Student: The target is a GIY-YIG catalytic domain protein from the Parcubacteria group: MYYVYLLKSLIDGKYYVGHTDNLKQRLERHNKGFVVATRDRRPLVLLGEEYFNFRSEARFREYTLKNNTNERIKFYRKIDKNFIK

The starting nanobody, numbered sequentially along its chain, is: QVQLVETGGGLVQAGGSLRLSCAASGNIDGILLIGWFRQAPGKQRELVAAILGGGIEFYADSVKGRFTISRDNTKGSVYLQMNSLKPEDTAVYYCAAYKRLRRYLPRWYWGRGTQVTVSS

The two are predicted to dock like this:
Amino acid sequence: MYYVYLLKSLIDGKYYVGHTDNLKQRLERHNKGFVVATRDRRPLVLLGEEYFNFRSEARFREYTLKNNTNERIKFYRKIDKNFIK
Amino acid sequence: QVQLVETGGGLVQAGGSLRLSCAASGNIDGILLIGWFRQAPGKQRELVAAILGGGIEFYADSVKGRFTISRDNTKGSVYLQMNSLKPEDTAVYYCAAYKRLRRYLPRWYWGRGTQVTVSS
């Protein structure tokens, strides 16, 4: 099982999108400072995720969300009811 | 579903100490973050200290070395020991908890807050 996940930084209020096969472990790595992209944005909370049977699907979804603003905004709204464009 | 009650606020001289307590009750299983936020007059609410999954502790830069967060898992209580208090620490302090009820149902729970006033 593979996941595309959404985090929110509690210090800057902004999002982070990633993929993983282990959500709990990945979130701990973010908050321990082992992920460069989020190291200075700690702490982060997991807001939600999408499930995939194959890593290639999760990687493609993550790529789409990072490169297509409309799809990214739909993803934010689906997961975070407090999202304001 | 989760109730949070803060105690321990008050008036203290600069350089003094206070210990805040937060009693958590109700369905407290599955809390992903519990900790303290504060809001000073005219300012936005800010995170002060938190305990996350894996026992990870976070402190805002402004309070590192002076404040210590702790949790008593047997009582469901969270504490904030505040030492070397400064006038800029004056704020309402809120206990807060974050959990997910479902995959797409995040929930924040907040206490009513307790006033901390640090006089010079």

Tutor: All structures and binding effects here are computed estimates, untested by experiment.

Student: In the first round, would p.Leu33Phe/p.Ile56Leu/p.Phe58Arg hurt how this binder sticks to the target?

Tutor: Yes, it's predicted to hurt. The binder docks differently, and CDR2 position 56 loses its packing against target Glu28, Asn31 and Lys32. Phe33 packs more closely, and Arg58 hydrogen-bonds to the target's backbone, but it also brings positive charge near target Arg42, which may be costly. The starting design remains the parent.

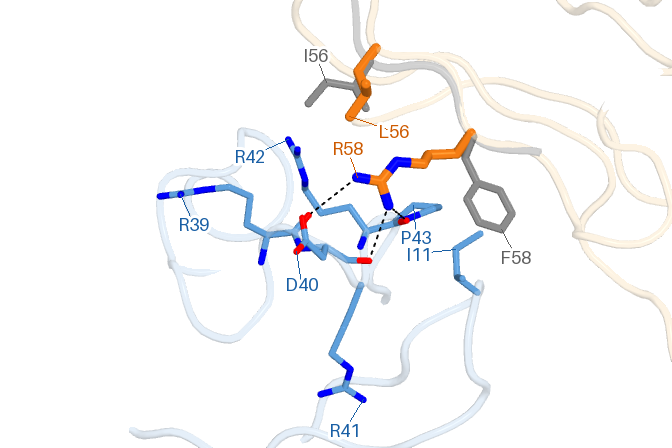
Replacements p.Phe58Arg/p.Ile56Leu near target Arg39, Asp40 and Arg42, with old side chains gray, new ones orange and target residues blue. These views use one predicted model apiece and draw its polar contacts as dashes; the description keeps to bonds found in a majority of the models.

Student: Does p.Ile56Val/p.Arg100Asp/p.Arg103Lys compromise recognition?

Tutor: Yes, severely in the prediction, and no reliable complex emerges. The parent's Arg100, in CDR3, forms a salt bridge with target Glu49, where aspartate would plausibly be repelled. The other replacements could contribute too.

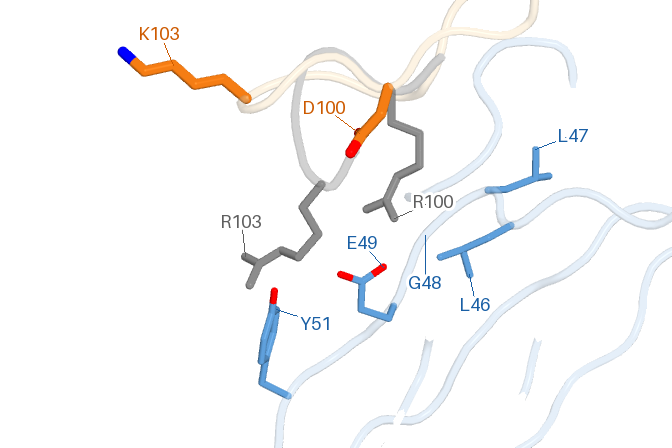
Replacements p.Arg100Asp/p.Arg103Lys, overlaid on the parent's pose near target Glu49 and Tyr51.

Student: Good or bad for binding: p.Tyr98Phe/p.Tyr104Phe?

Tutor: Neither, by prediction, so the parent stays. These CDR3 residues lose their hydrogen bonds to the backbone of target Leu46 and Glu49, but the rings still rest against target Val45 and Ile79, respectively. The hydroxyls seem dispensable.

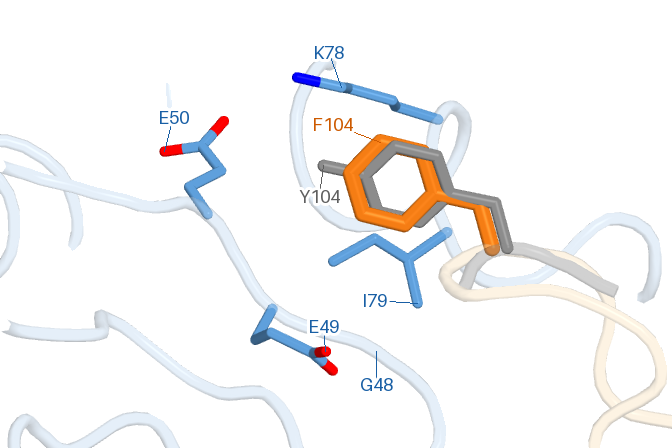
Replacement p.Tyr104Phe beside target Glu49, Lys78 and Ile79.

Student: Would the binder bind better or worse after p.Gly53Val/p.Tyr98Ser?

Tutor: Much worse, the modelling suggests, with no dependable pose. Serine is probably too small and polar to cover target Val45 as Tyr98 does, though valine also adds bulk where CDR2's Gly53 skims target Glu28.

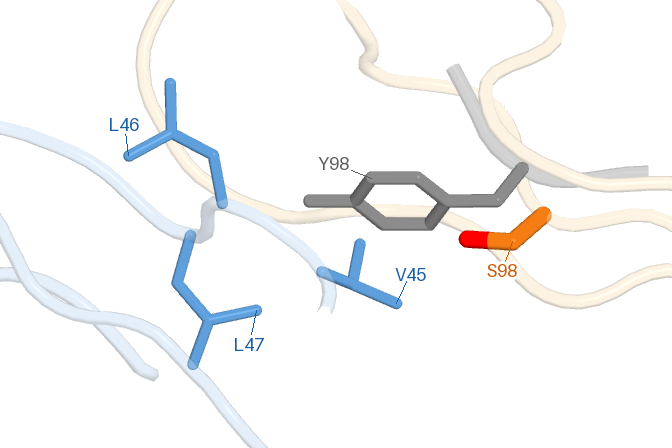
Replacement p.Tyr98Ser with target Val45, Leu46 and Leu47.

Student: Should I expect p.Phe58His/p.Leu105Val to boost binding?

Tutor: Yes, a boost is predicted, and this becomes the parent. His58 keeps the contact with target Pro43 but not Arg42, while position 105 has no lasting contact before or after. Binder Pro106 gains target Leu47, yet Arg100 and Tyr104 lose contacts, so the interface doesn't readily explain the gain.

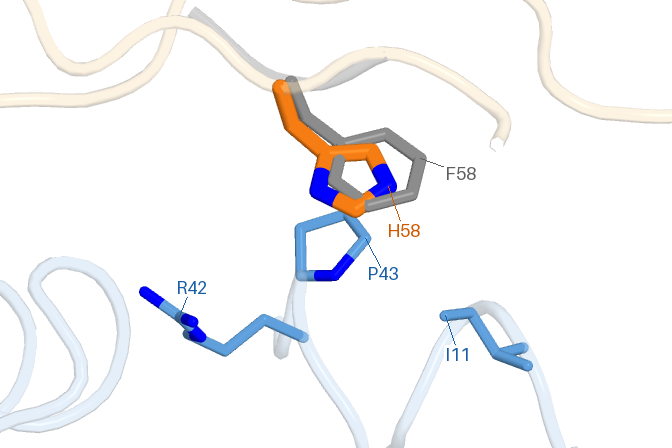
Replacement p.Phe58His near target Arg42 and Pro43.

Student: Would p.Leu52Val/p.Tyr104Gly hurt binding?

Tutor: Yes, it's predicted to hurt badly. The shorter Val52 in CDR2 meets target Asn31 instead of packing on Pro43. Tyr104 has no stable contact in this parent, so any cost of glycine may come from a looser loop.

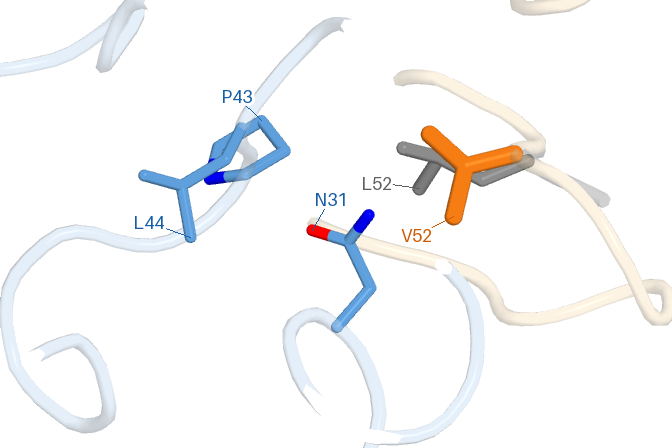
Replacement p.Leu52Val near target Asn31 and Pro43.

Student: Does p.Gly53Gln/p.Tyr104Gly compromise recognition?

Tutor: Yes, modelled recognition suffers. Gln53 only grazes target Lys24, Leu27 and Glu28, and Gly104 holds nothing. This round shares p.Tyr104Gly with the previous one, which casts suspicion on it without isolating it.

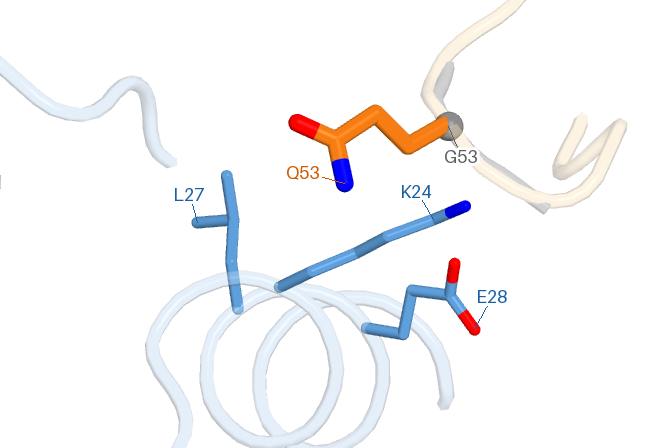
Replacement p.Gly53Gln beside target Lys24, Leu27 and Glu28.

Student: Good or bad for binding: p.Tyr98Met/p.Trp108Leu?

Tutor: Very bad, by prediction, and the docking becomes uncertain. The parent's Tyr98 and Trp108 cover target Val45 and Leu10. The replacements are hydrophobic but perhaps lack the breadth of those rings.

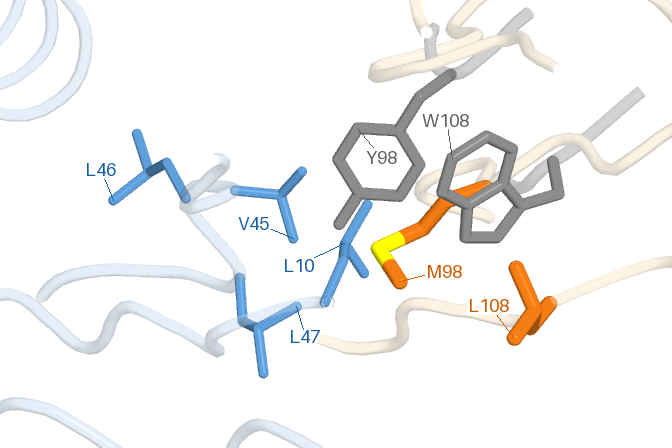
Replacements p.Tyr98Met/p.Trp108Leu with target Leu10 and Val45.

Student: Would binding be better or worse after p.His58Trp/p.Trp108Val?

Tutor: Far worse, apparently, with no trustworthy modelled pose. Tryptophan might crowd target Pro43, where His58 sits, while Val108 might fall short of target Leu10.

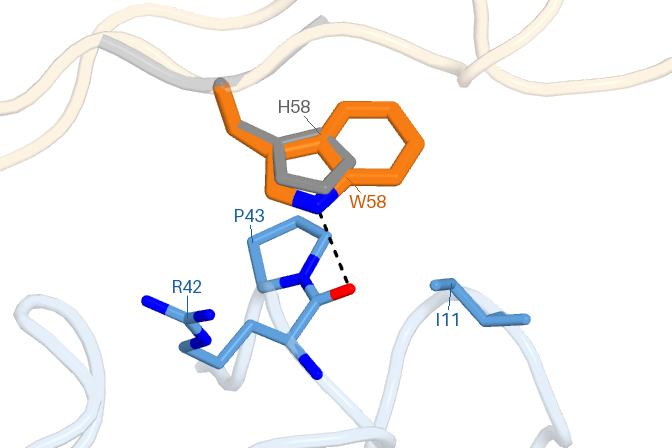
Replacement p.His58Trp near target Arg42 and Pro43.

Student: Should I expect a boost from p.Gly53Leu/p.Tyr98Leu?

Tutor: No, expect a decline. Leu53 merely brushes target Leu27 and Glu28. Leu98 retains target Val45 but loses the hydrogen bond to Leu46. Phenylalanine loses that bond without evident cost, so the missing ring or the bulk at 53 is a likelier cause.

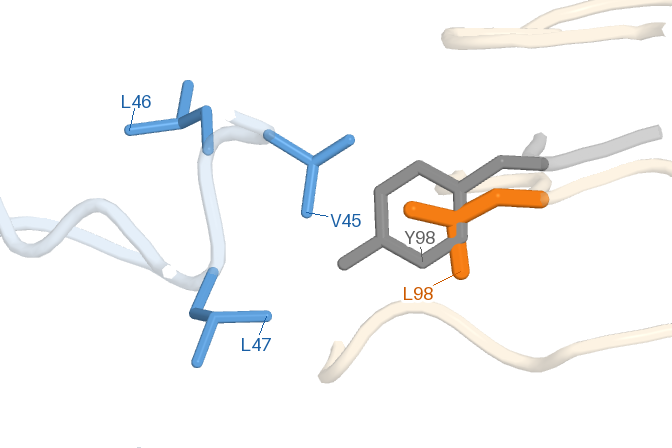
Replacement p.Tyr98Leu against target Val45 and Leu46.

Student: Would p.Gly54Ser/p.Pro106Ala hurt binding?

Tutor: Yes, it's predicted to hurt a lot. Ser54 in CDR2 settles against target Glu28, which glycine only skims, but Ala106 loses proline's hold on target Leu47. The binder shifts, giving up Tyr98's hydrogen bond and Arg100's salt bridge.

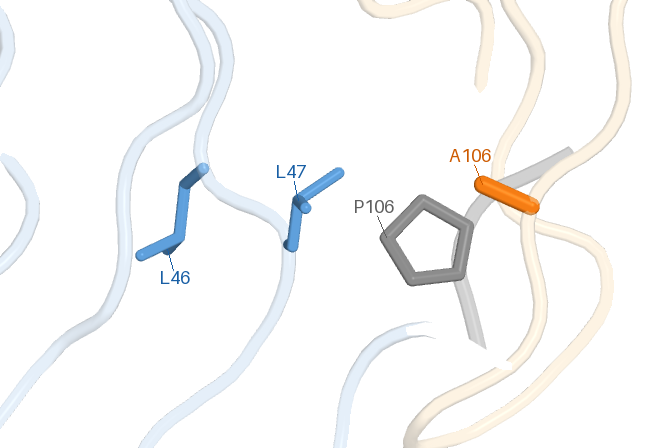
Replacement p.Pro106Ala near target Leu46 and Leu47.

Student: Does p.Ile56His/p.His58Leu/p.Arg100Glu compromise recognition?

Tutor: Yes, heavily in the prediction, leaving no credible pose. An acid again replaces the partner of target Glu49. However, Ile56's fit against the target helix and His58's against Pro43 are also at stake, so charge may not be the whole cause.

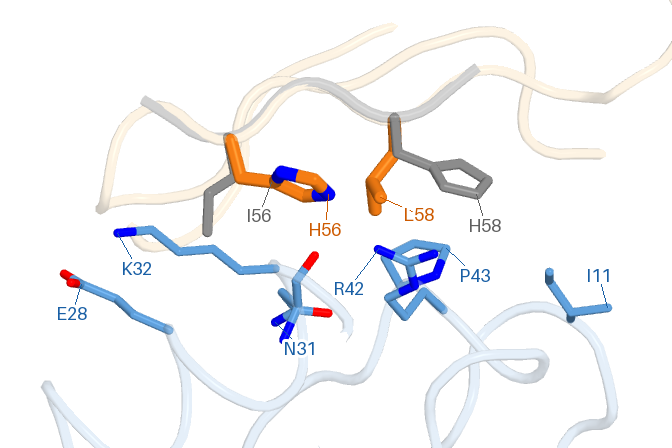
Replacements p.Ile56His/p.His58Leu, overlaid on the parent's pose near target Glu28, Asn31, Lys32 and Pro43.

Student: Good or bad for binding: p.Arg103Met/p.Pro106Thr?

Tutor: Very bad, as computed. Met103 loses arginine's faint contact with target Tyr51, and Thr106 scarcely reaches target Leu47. As with alanine, weaker packing from position 106 may matter, as may losing proline's rigidity.

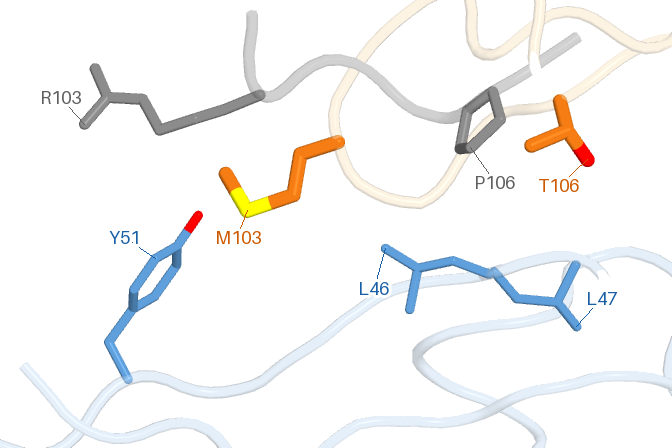
Replacements p.Pro106Thr/p.Arg103Met near target Leu47 and Tyr51.

Student: Would binding be better or worse after p.Leu52Val/p.Gly53Gln/p.Gly54His?

Tutor: Better, the prediction says, and this becomes the parent. The binder shifts, and Gln53 now packs against target Leu27 and Leu46, hydrogen-bonding to the latter's backbone. His54 meets target Lys24, while Val52 sits more lightly than leucine. In CDR1, Leu32 gains target Val45, and Leu33 gains Leu10 and Pro43. These gains seem to outweigh losing Tyr98's hydrogen bond, Arg100's salt bridge and Pro106's contact with target Leu47. Val52 and Gln53 each fare poorly alongside Gly104 in earlier rounds, so context apparently matters.

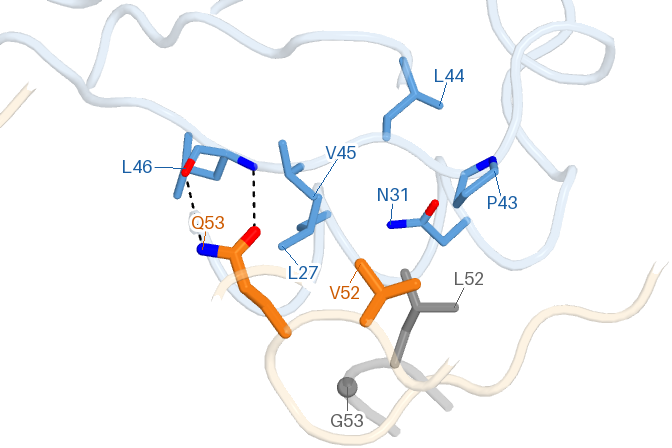
Replacements p.Leu52Val/p.Gly53Gln among target Leu27, Pro43 and Leu46.

Student: Should I expect p.Leu33Tyr/p.Ile56Leu to boost binding?

Tutor: No, expect a steep decline, with no convincing pose. Tyrosine may be too bulky where Leu33 meets target Leu10 and Pro43. Leucine, branched differently from Ile56, may also fit poorly against target Glu28 and Asn31, as the first round suggests.

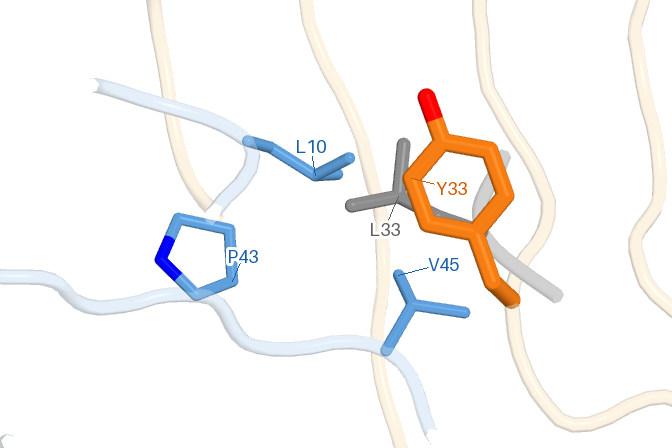
Replacement p.Leu33Tyr with target Leu10, Pro43 and Val45.

Student: Would p.Tyr104Gly/p.Pro106Phe hurt binding?

Tutor: No, it's predicted to help, and this becomes the parent. Gly104 gives up tyrosine's packing on target Ile79 and Lys81 but keeps the backbone-to-backbone hydrogen bond with Lys81, which needs no side chain. Phe106 preserves proline's contacts with target Asp80 and Asn82 and also reaches target Leu47. That added hydrophobic contact plausibly drives the gain, though the replacements aren't separated.

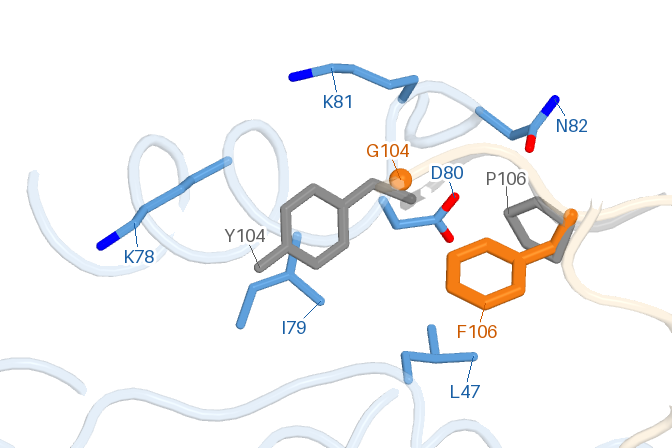
Replacements p.Tyr104Gly/p.Pro106Phe near target Leu47, Asp80, Lys81 and Asn82.

Student: Does p.Val52Ala/p.His54Arg compromise recognition?

Tutor: Yes, modelled recognition falls sharply. Ala52 hardly reaches target Pro43, which Val52 packs against. Arg54 loses histidine's contact with target Glu28 and puts positive charge beside target Lys24, so both poorer packing and repulsion are plausible.

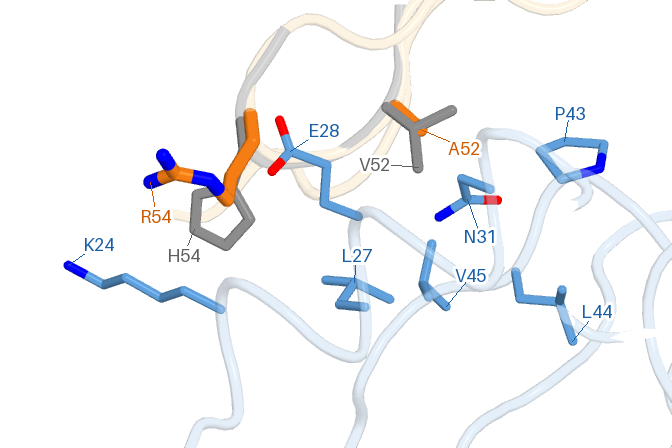
Replacements p.His54Arg/p.Val52Ala near target Lys24, Glu28 and Pro43.

Student: Good or bad for binding: p.Leu32Ala/p.His58Phe/p.Gly104Pro?

Tutor: Very bad, by prediction. Ala32 and Phe58 keep their predecessors' partners, but proline has no amide hydrogen and restricts the backbone, which may explain the lost bond to target Lys81. Despite a new bond to target Asn82, Gln53 slips off target Leu27, and Ile56 trades target Asn31 and Lys32 for Leu27.

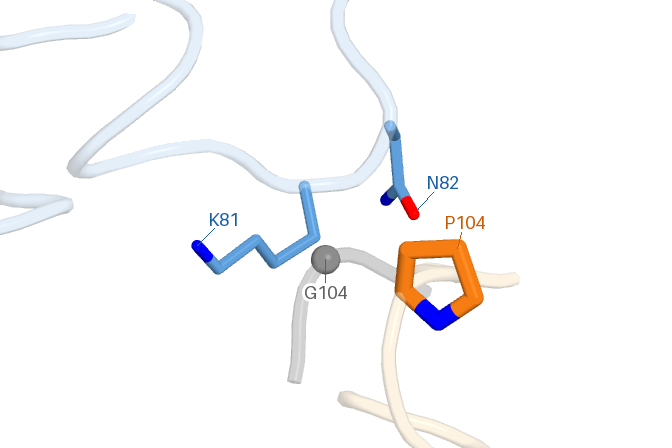
Replacement p.Gly104Pro beside target Lys81 and Asn82, with the parent overlaid on the new pose.

Student: Would binding be better or worse after p.Tyr98Val/p.Val105Ile?

Tutor: Far worse, as predicted, with no well-defined complex. Tyr98 spans target Leu10 and Val45, probably too much surface for valine. Enlarging Val105, which now lies against target Lys81, could also contribute.

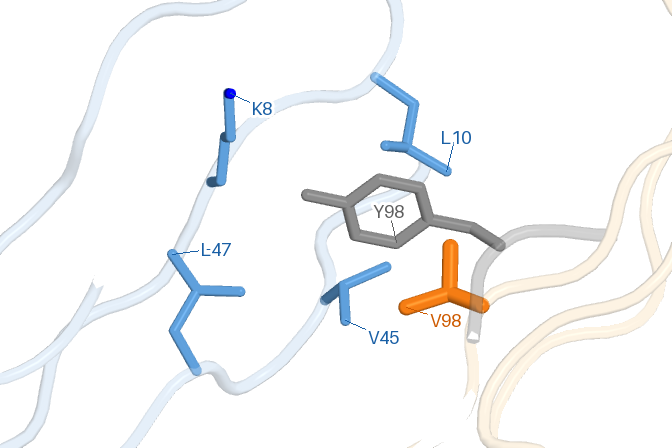
Replacement p.Tyr98Val with target Leu10 and Val45.

Student: Which design is best overall?

Tutor: The one carrying p.Leu52Val/p.Gly53Gln/p.Gly54His/p.Phe58His/p.Tyr104Gly/p.Leu105Val/p.Pro106Phe. It has a confidently modelled interface and is predicted to bind far better than the start: QVQLVETGGGLVQAGGSLRLSCAASGNIDGILLIGWFRQAPGKQRELVAAIVQHGIEHYADSVKGRFTISRDNTKGSVYLQMNSLKPEDTAVYYCAAYKRLRRGVFRWYWGRGTQVTVSS

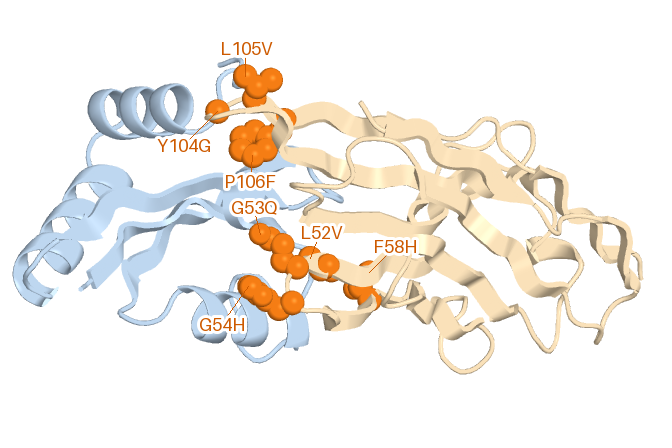
The final complex, with the target pale blue, the binder pale orange and side chains differing from the start as orange spheres.

Student: What does this target want from a binder?

Tutor: The predictions favor covering its hydrophobic patch of Leu10, Pro43, Val45 and Leu47. The binder does that with aliphatic side chains at 32, 33 and 52 and aromatic ones at 98, 106 and 108, with His58 beside target Arg42 and Pro43. Along the target's helix, they favor His54 and Ile56, plus Gln53, whose amide can reach the backbone of target Leu46. Near target Lys81 and Asn82, the hydrogen bonds come from the binder's backbone at 104 and 106, and glycine suffices at 104 in the final pose.

They disfavor losing the rings at 98 or 108, small side chains at 106, proline at 104, acids at 100, and arginine facing target Lys24 or Arg42. Every round combines replacements, so these preferences are inferences that may depend on the pose.